# Sequence changes in a minibinder against ribosomal protein S18-alanine N-acetyltransferase

The target is ribosomal protein S18-alanine N-acetyltransferase from *Varibaculum*.

Target sequence: MSSCVSLSLEDVPALLALEKACFGGEAFTDTQLRQLLSARYGLAMGIWEDSLLVGAALLEVLVPESELHSLAVLPGKRRRGLGAALLKSALSAARKRGATEMFLEVRRSNQAAIALYERAGFAALSVRRGYYSHPREDALVMRKRLASPSPGPIGVEITSP

Starting binder sequence: MSRLEELKEIFRRFFEENKDLPDDEFYERLRELFIELFKRGYTLSEFHLMFEDIAEIVNGRDPREVYETFERARREYKEAQQ

The structures and the effects on binding described here all come from computer prediction; they are plausible estimates, and none has been measured.

## 1. H48N/P63V

The design carrying H48N and P63V is predicted to strengthen binding greatly, and it became the parent sequence. Binder residue 48 lies on helix 3. H48 packed against the target's F103, L125 and V141, bonded to S126 through its backbone and reached R128 with its side chain. N48 kept both hydrogen bonds but touched only V141. On helix 4, P63 had no steady contact and V63 only grazed the target's R129. A smaller polar side chain may suit position 48 better, although the share owed to P63V is unknown.

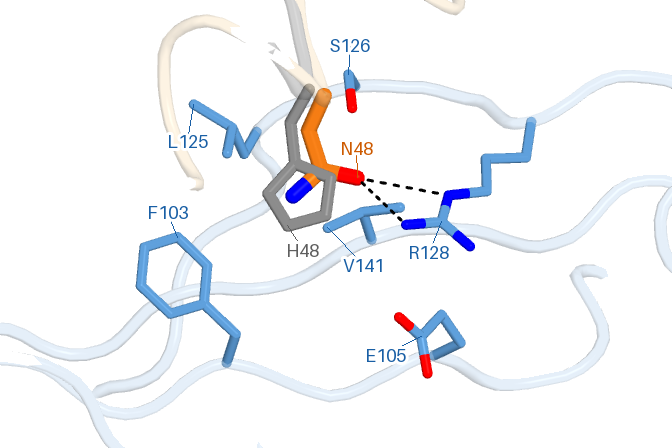
Close-up of H48N, with the old side chain in gray, the new one in orange and target residues including F103, S126 and R128 in blue. Only one of the repeated predictions is pictured each time, with dashes for its possible hydrogen bonds; some don't hold up in repeat predictions, and the text doesn't count them.

## 2. N48H/E56D/V63P

With N48H, E56D and V63P in place, binding is predicted to weaken greatly, so the parent sequence was kept. H48 regained its packing on the target's F103 and L125 and held the backbone bond to S126, but the side-chain bond to R128 was gone. Position 56, on helix 3, had no steady contact with either residue, and P63 lost the slight touch on R129. Elsewhere, the binder's E52 no longer bonded to the backbone of the target's V127. Lost polar contacts may have outweighed the added packing, but the three replacements cannot be separated.

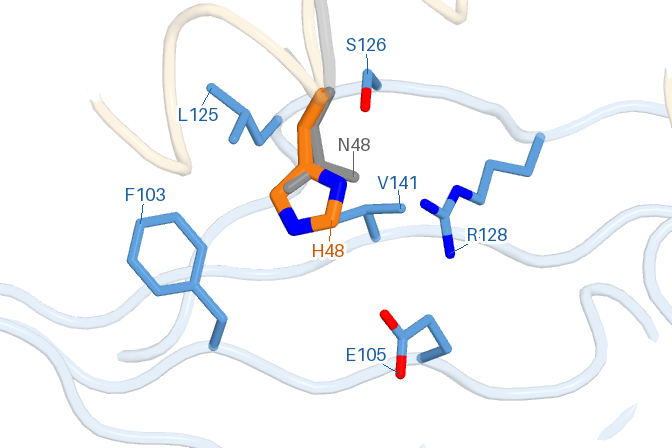
Close-up of N48H beside target residues including F103, L125, S126 and R128.

## 3. L44V/S45K/R75K

The design combining L44V, S45K and R75K is predicted to weaken binding greatly, and the parent sequence stood. In that parent, L44 on helix 3 packed against the target's E65, E67 and F103 and bonded to E65 through its backbone. Its neighbor S45 touched F103 and hydrogen-bonded to R143, while R75 on helix 4 formed a salt bridge with E60. The model could not place the new design reliably, so its contacts cannot be read. One likely problem is S45K, which would bring a positive charge toward the target's positively charged R143.

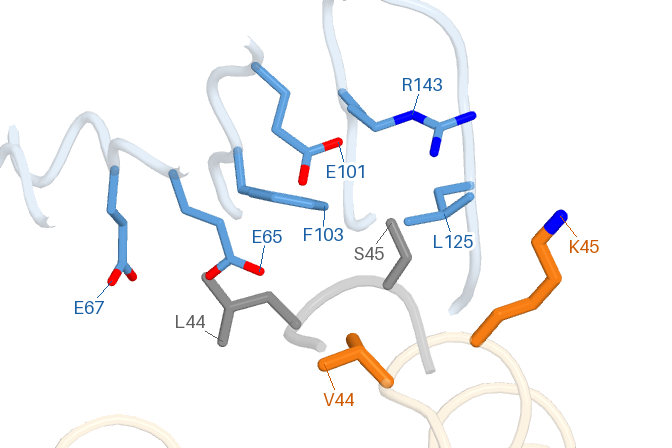
Close-up of L44V and S45K near target residues including E65, F103 and R143.

## 4. L44P/Y67V

L44P and Y67V together are predicted to weaken binding greatly; the parent sequence was retained. The first replaced the helix 3 leucine that packed on the target's F103 and bonded to E65 through its backbone. The second removed a helix 4 tyrosine that packed on R128 and Y131 and used its side chain to bond to the backbone of R129. No trustworthy arrangement of the complex emerged. Proline is a plausible culprit, since it generally disrupts the middle of a helix and lacks the backbone N–H of other residues.

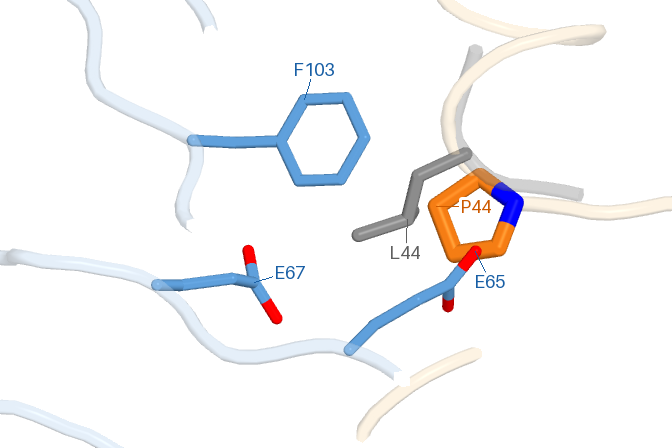
Close-up of L44P laid onto the pose of the earlier design, with the target's E65, E67 and F103.

## 5. L44A/F70G/E79Q

For the design with L44A, F70G and E79Q, the prediction is again much weaker binding, and the parent sequence did not change. L44 had its packing and backbone bond at the target's E65, E67 and F103. F70, on helix 4, only grazed R128, whereas E79 farther along that helix packed on Y41 and hydrogen-bonded to it. The replacements left the model without a dependable pose. Alanine is much smaller than leucine and probably offers F103 too little surface, though F70G and E79Q may also have contributed.

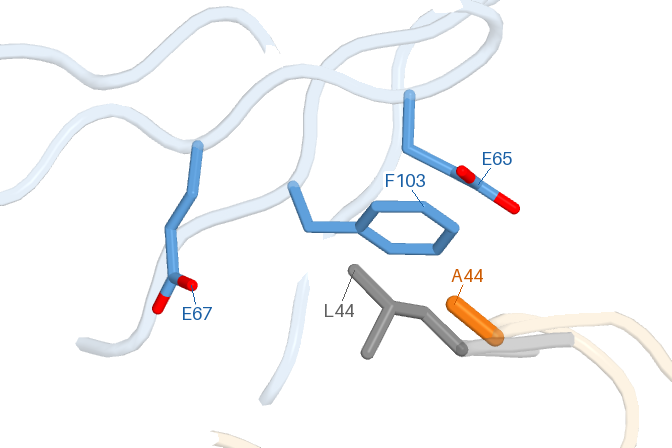
Close-up of L44A beside the target's E65, E67 and F103.

## 6. S45A/A55G/K78Y

S45A, A55G and K78Y together are predicted to strengthen binding, and this design became the new parent sequence. A45 kept the packing on the target's F103 but gave up the hydrogen bond to R143. Position 55, on helix 3, had no steady contact before or after. On helix 4, K78 had packed on Y41 and L62 and formed salt bridges with E60 and E67; Y78 lost those charge pairs but packed on Y41, L62 and V63. The binder's R75 also gained packing on Y41. A broad aromatic side chain probably suits this partly nonpolar patch, but the gain cannot be assigned to K78Y alone.

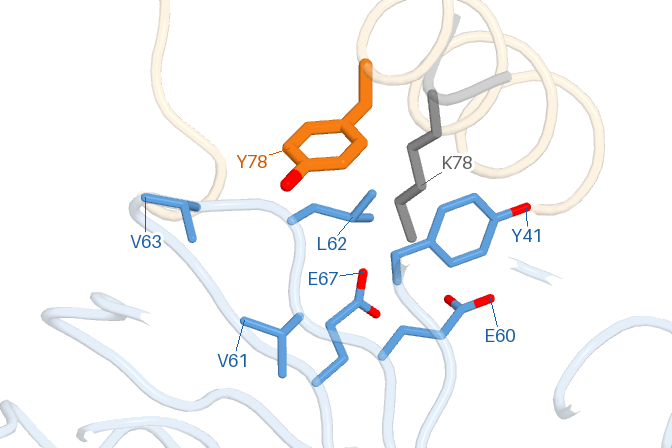
Close-up of K78Y among target residues including Y41, E60, L62 and V63.

## 7. L44I/E52V/I54K

The L44I/E52V/I54K design is predicted to weaken binding greatly, leaving the parent sequence in place. I44 still packed on the target's E65 and F103 but lost its contact with E67 and its backbone bond to E65. E52, also on helix 3, had packed on S126, bonded to the backbone of V127 through its side chain and bonded to R129 through its own backbone; V52 retained only the packing. Position 54 had no steady contact with either residue. Valine has no polar side-chain group to replace glutamate's bond, which may explain part of the loss.

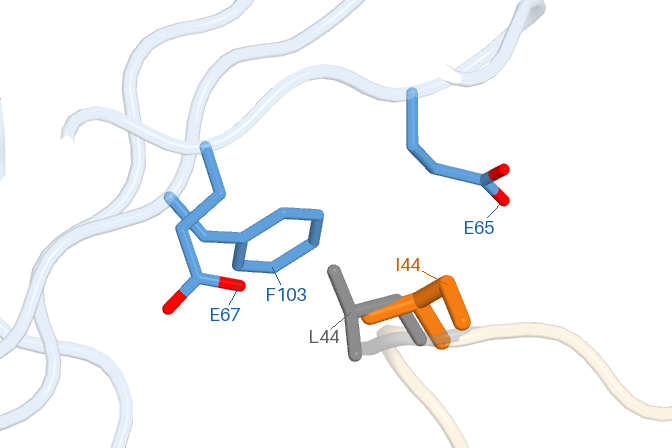
Close-up of L44I beside the target's E65, E67 and F103.

## 8. F51L/Y78D

Replacing F51 with leucine and Y78 with aspartate is predicted to weaken binding greatly, so the parent sequence was kept. On helix 3, L51 made the same slight contacts with the target's V127 and R128 as F51 had. On helix 4, D78 still met Y41 and L62 but no longer V63. The binder's R74 also lost its salt bridge with E65. A small, charged aspartate is probably a poor substitute for tyrosine's aromatic surface here, although F51L was never separated from it.

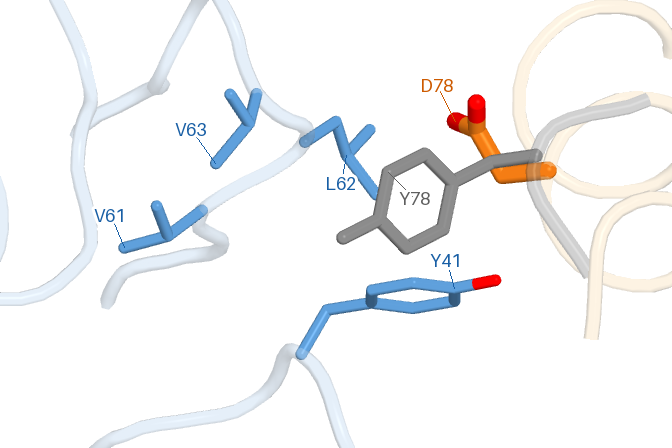
Close-up of Y78D beside the target's Y41, V61, L62 and V63.

## 9. N48D/R75M/E79Q

N48D, R75M and E79Q in one design are predicted to weaken binding greatly, and the parent sequence remained. D48 kept the backbone bond to the target's S126, exchanged the hydrogen bond to R128 for a salt bridge and added packing on L125. M75 still packed on Y41 and E60 but had no salt bridge with E60, and Q79 packed on Y41 much as E79 had. The binder's Y78 lost its contact with Y41. Methionine's lack of charge at position 75 is a reasonable suspect.

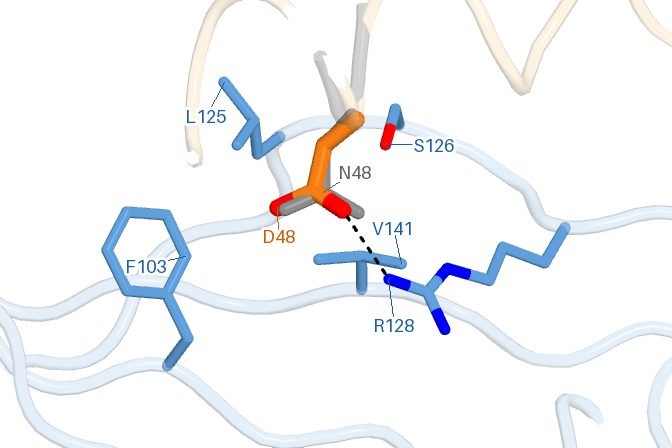
Close-up of N48D beside target residues including L125, S126 and R128.

## 10. N48I/E52V

The pairing of N48I with E52V is predicted to weaken binding greatly; the parent sequence was unchanged. I48 packed on the target's F103, L125 and V141, more surface than N48 had touched, yet lost the bonds to S126 and R128. V52 kept its backbone bond to R129 but lost the packing on S126 and the side-chain bond to the backbone of V127. The salt bridge between the binder's E71 and the target's R128 also disappeared. Nonpolar side chains cannot replace these side-chain hydrogen bonds, which probably matters at this polar edge.

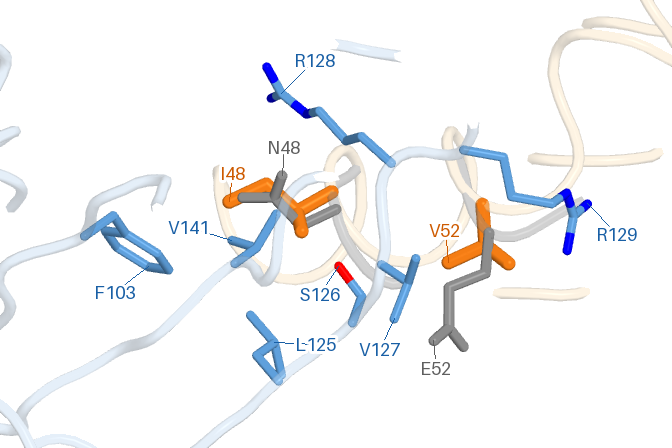
Close-up of N48I and E52V near target residues including S126, V127, R128 and R129.

## 11. L44F/N48S/Y67L

Carrying L44F, N48S and Y67L, the next design is predicted to leave binding about the same, and the parent sequence was not replaced. F44 kept every contact of L44, including the backbone bond to the target's E65. S48 kept only the backbone bond to S126, and L67 only the packing on Y131. The binder's R64 lost its hydrogen bond to S133, and E71 its salt bridge with R128. The contacts do not explain why these losses cost so little; a benefit from phenylalanine's larger surface on F103 is possible but was not isolated.

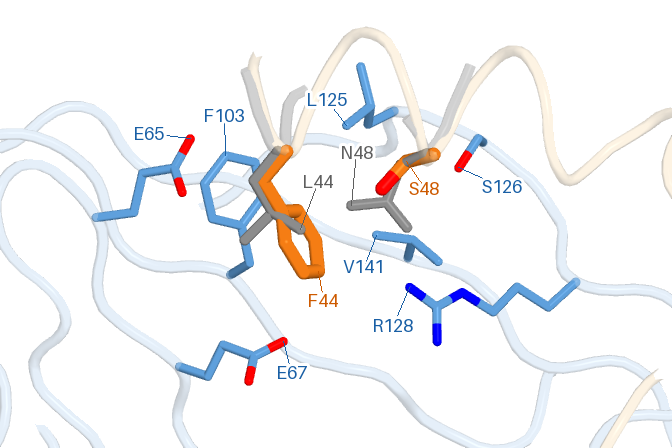
Close-up of L44F and N48S beside target residues including E65, F103, S126 and R128.

## 12. Y67R/R75L

Y67R with R75L is predicted to weaken binding greatly, so the parent sequence carried on. Y67 had packed on the target's R128 and Y131 and bonded to the backbone of R129, while R75 had packed on Y41 and paired with E60. The model gave no pose firm enough to show what replaced these contacts. Arginine at position 67 would sit near the target's own R128 and R129, where like charges probably repel.

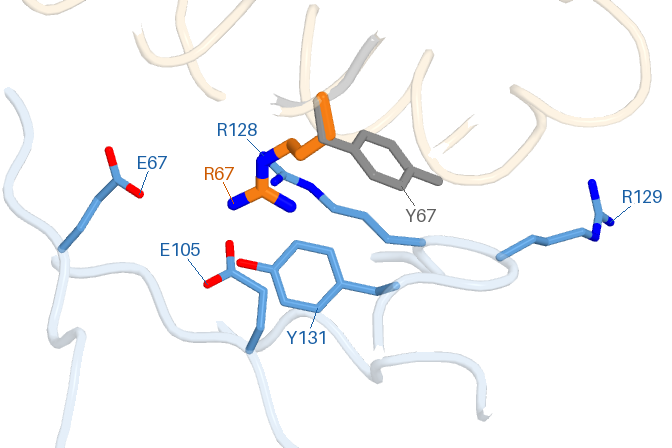
Close-up of Y67R laid onto the pose of the earlier design, with target residues including E105, R128, R129 and Y131.

## 13. N48D/I54V

Binding is predicted to be essentially unchanged by N48D and I54V, and the parent sequence was kept. D48 preserved the backbone bond to the target's S126 and the packing on V141, with a salt bridge to R128 in place of the hydrogen bond. Position 54 again had no steady contact. The binder's R64 gained packing on G130, while Q82 lost its hydrogen bond to R40. Aspartate is close to asparagine in size and can still engage R128, which fits the small effect.

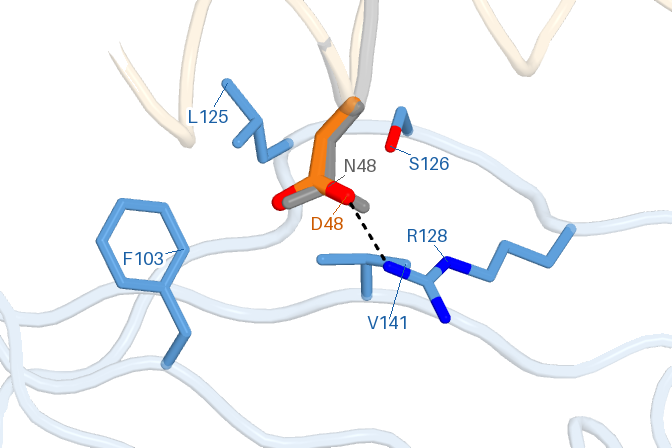
Close-up of N48D beside the target's F103, L125, S126, R128 and V141.

## 14. R64E/E71M/R75M

The design with R64E, E71M and R75M, all on helix 4, is predicted to weaken binding greatly and did not displace the parent sequence. R64 had packed on the target's Y131 and bonded to S133; E64 instead formed a salt bridge with R136. E71 had paired with R128 despite lying near the like-charged E60, E67 and E105, and M71 had no steady contact. M75 kept its packing on Y41 but lost E60. Uncharged methionine cannot form either of the lost salt bridges, a likely part of the cost.

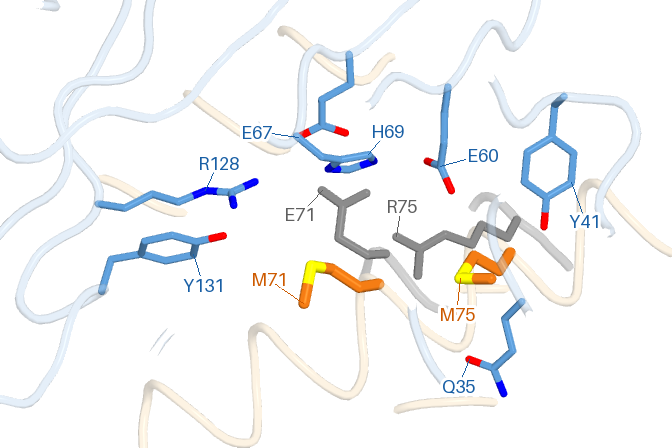
Close-up of E71M and R75M near target residues including Y41, E60, E67 and R128.

## 15. Y67H/R75Y/E79R

Y67H, R75Y and E79R are together predicted to weaken binding greatly, and the parent sequence was retained. H67 still packed on the target's R128 but lost Y131 and the bond to the backbone of R129. Y75 packed on Y41 and gained a hydrogen bond to Q35, but no longer met E60. R79 lost the packing on Y41. Tyrosine carries no positive charge to pair with E60, so its new bond may be poor compensation, though all three changes could contribute.

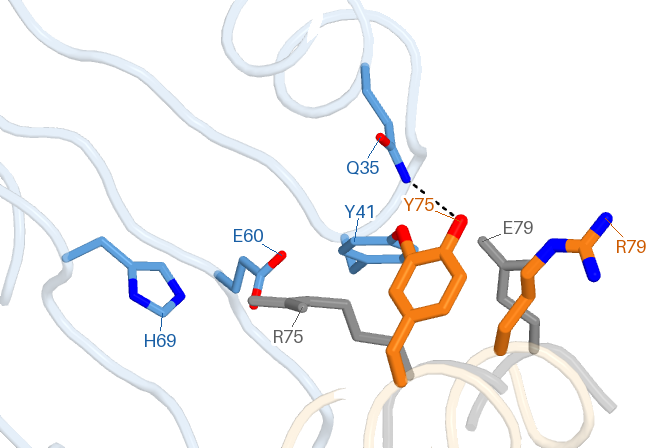
Close-up of R75Y and E79R beside the target's Q35, Y41, E60 and H69.

## 16. R74M/Q82H

R74M and Q82H are predicted to weaken binding, by a smaller margin than most of the unsuccessful designs, and the parent sequence stayed. On helix 4, M74 still packed on the target's L62 but lost the salt bridges with E65 and E67. At the end of the chain, H82 kept both the packing and the hydrogen bond at R40. The loss therefore more likely comes from R74M, because methionine has no charge to offer the two glutamates.

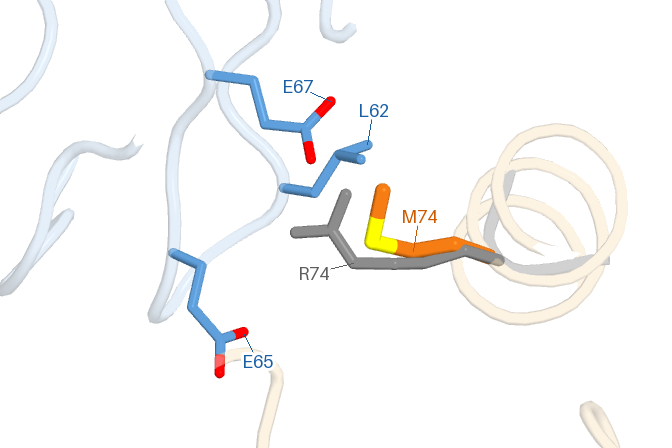
Close-up of R74M beside the target's L62, E65 and E67.

## The overall best design

The best design is the parent sequence established by S45A/A55G/K78Y. It differs from the starting sequence by H48N, P63V, S45A, A55G and K78Y, and is predicted to bind far more strongly.

Final binder sequence: MSRLEELKEIFRRFFEENKDLPDDEFYERLRELFIELFKRGYTLAEFNLMFEDIGEIVNGRDVREVYETFERARREYYEAQQ

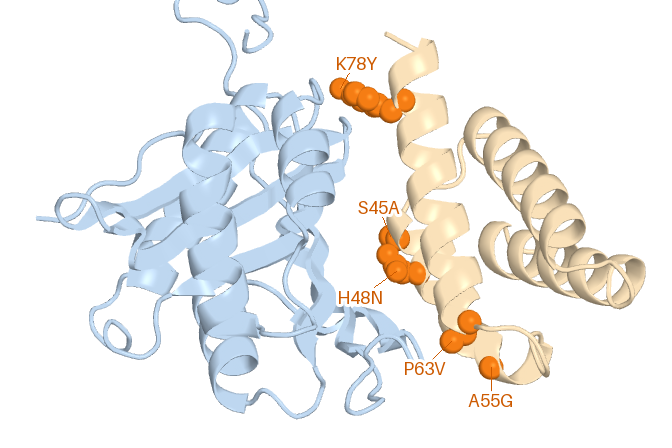
The whole final complex, with the target in pale blue, the binder in pale orange and the side chains that differ from the start as orange spheres.

## What this target wants from a binder

The predictions favor two neighboring helices with different chemistry. On helix 3, position 44 wants a large nonpolar side chain against the target's F103: leucine served well and phenylalanine was tolerated, whereas valine, alanine, isoleucine and proline appeared only in weakened designs. Alanine suits position 45, and lysine near R143 looks risky. Position 48 favors compact polar residues near S126 and R128: asparagine, with aspartate and serine each tolerated in one combination. Histidine and isoleucine fared poorly there despite more packing. Glutamate is the safer choice at 52, since both designs with valine weakened.

On helix 4, arginines at 74 and 75 match the target's acidic E60, E65 and E67. Every replacement of R75 came in a weakened design, even the charge-preserving lysine, so charge alone may not be enough. Tyrosine is favored at 78, against Y41, L62 and V63, and at 67, near R128 and Y131, although leucine at 67 was tolerated in one combination. Keeping R64, E71 and E79 is prudent, but the evidence for each is indirect.

Most replacements were modelled in groups, so these preferences are provisional. The main things to avoid are positive charge near R128, R129 and R143, loss of positive charge opposite the glutamates, and packing gained at the expense of polar contacts around S126 to R129.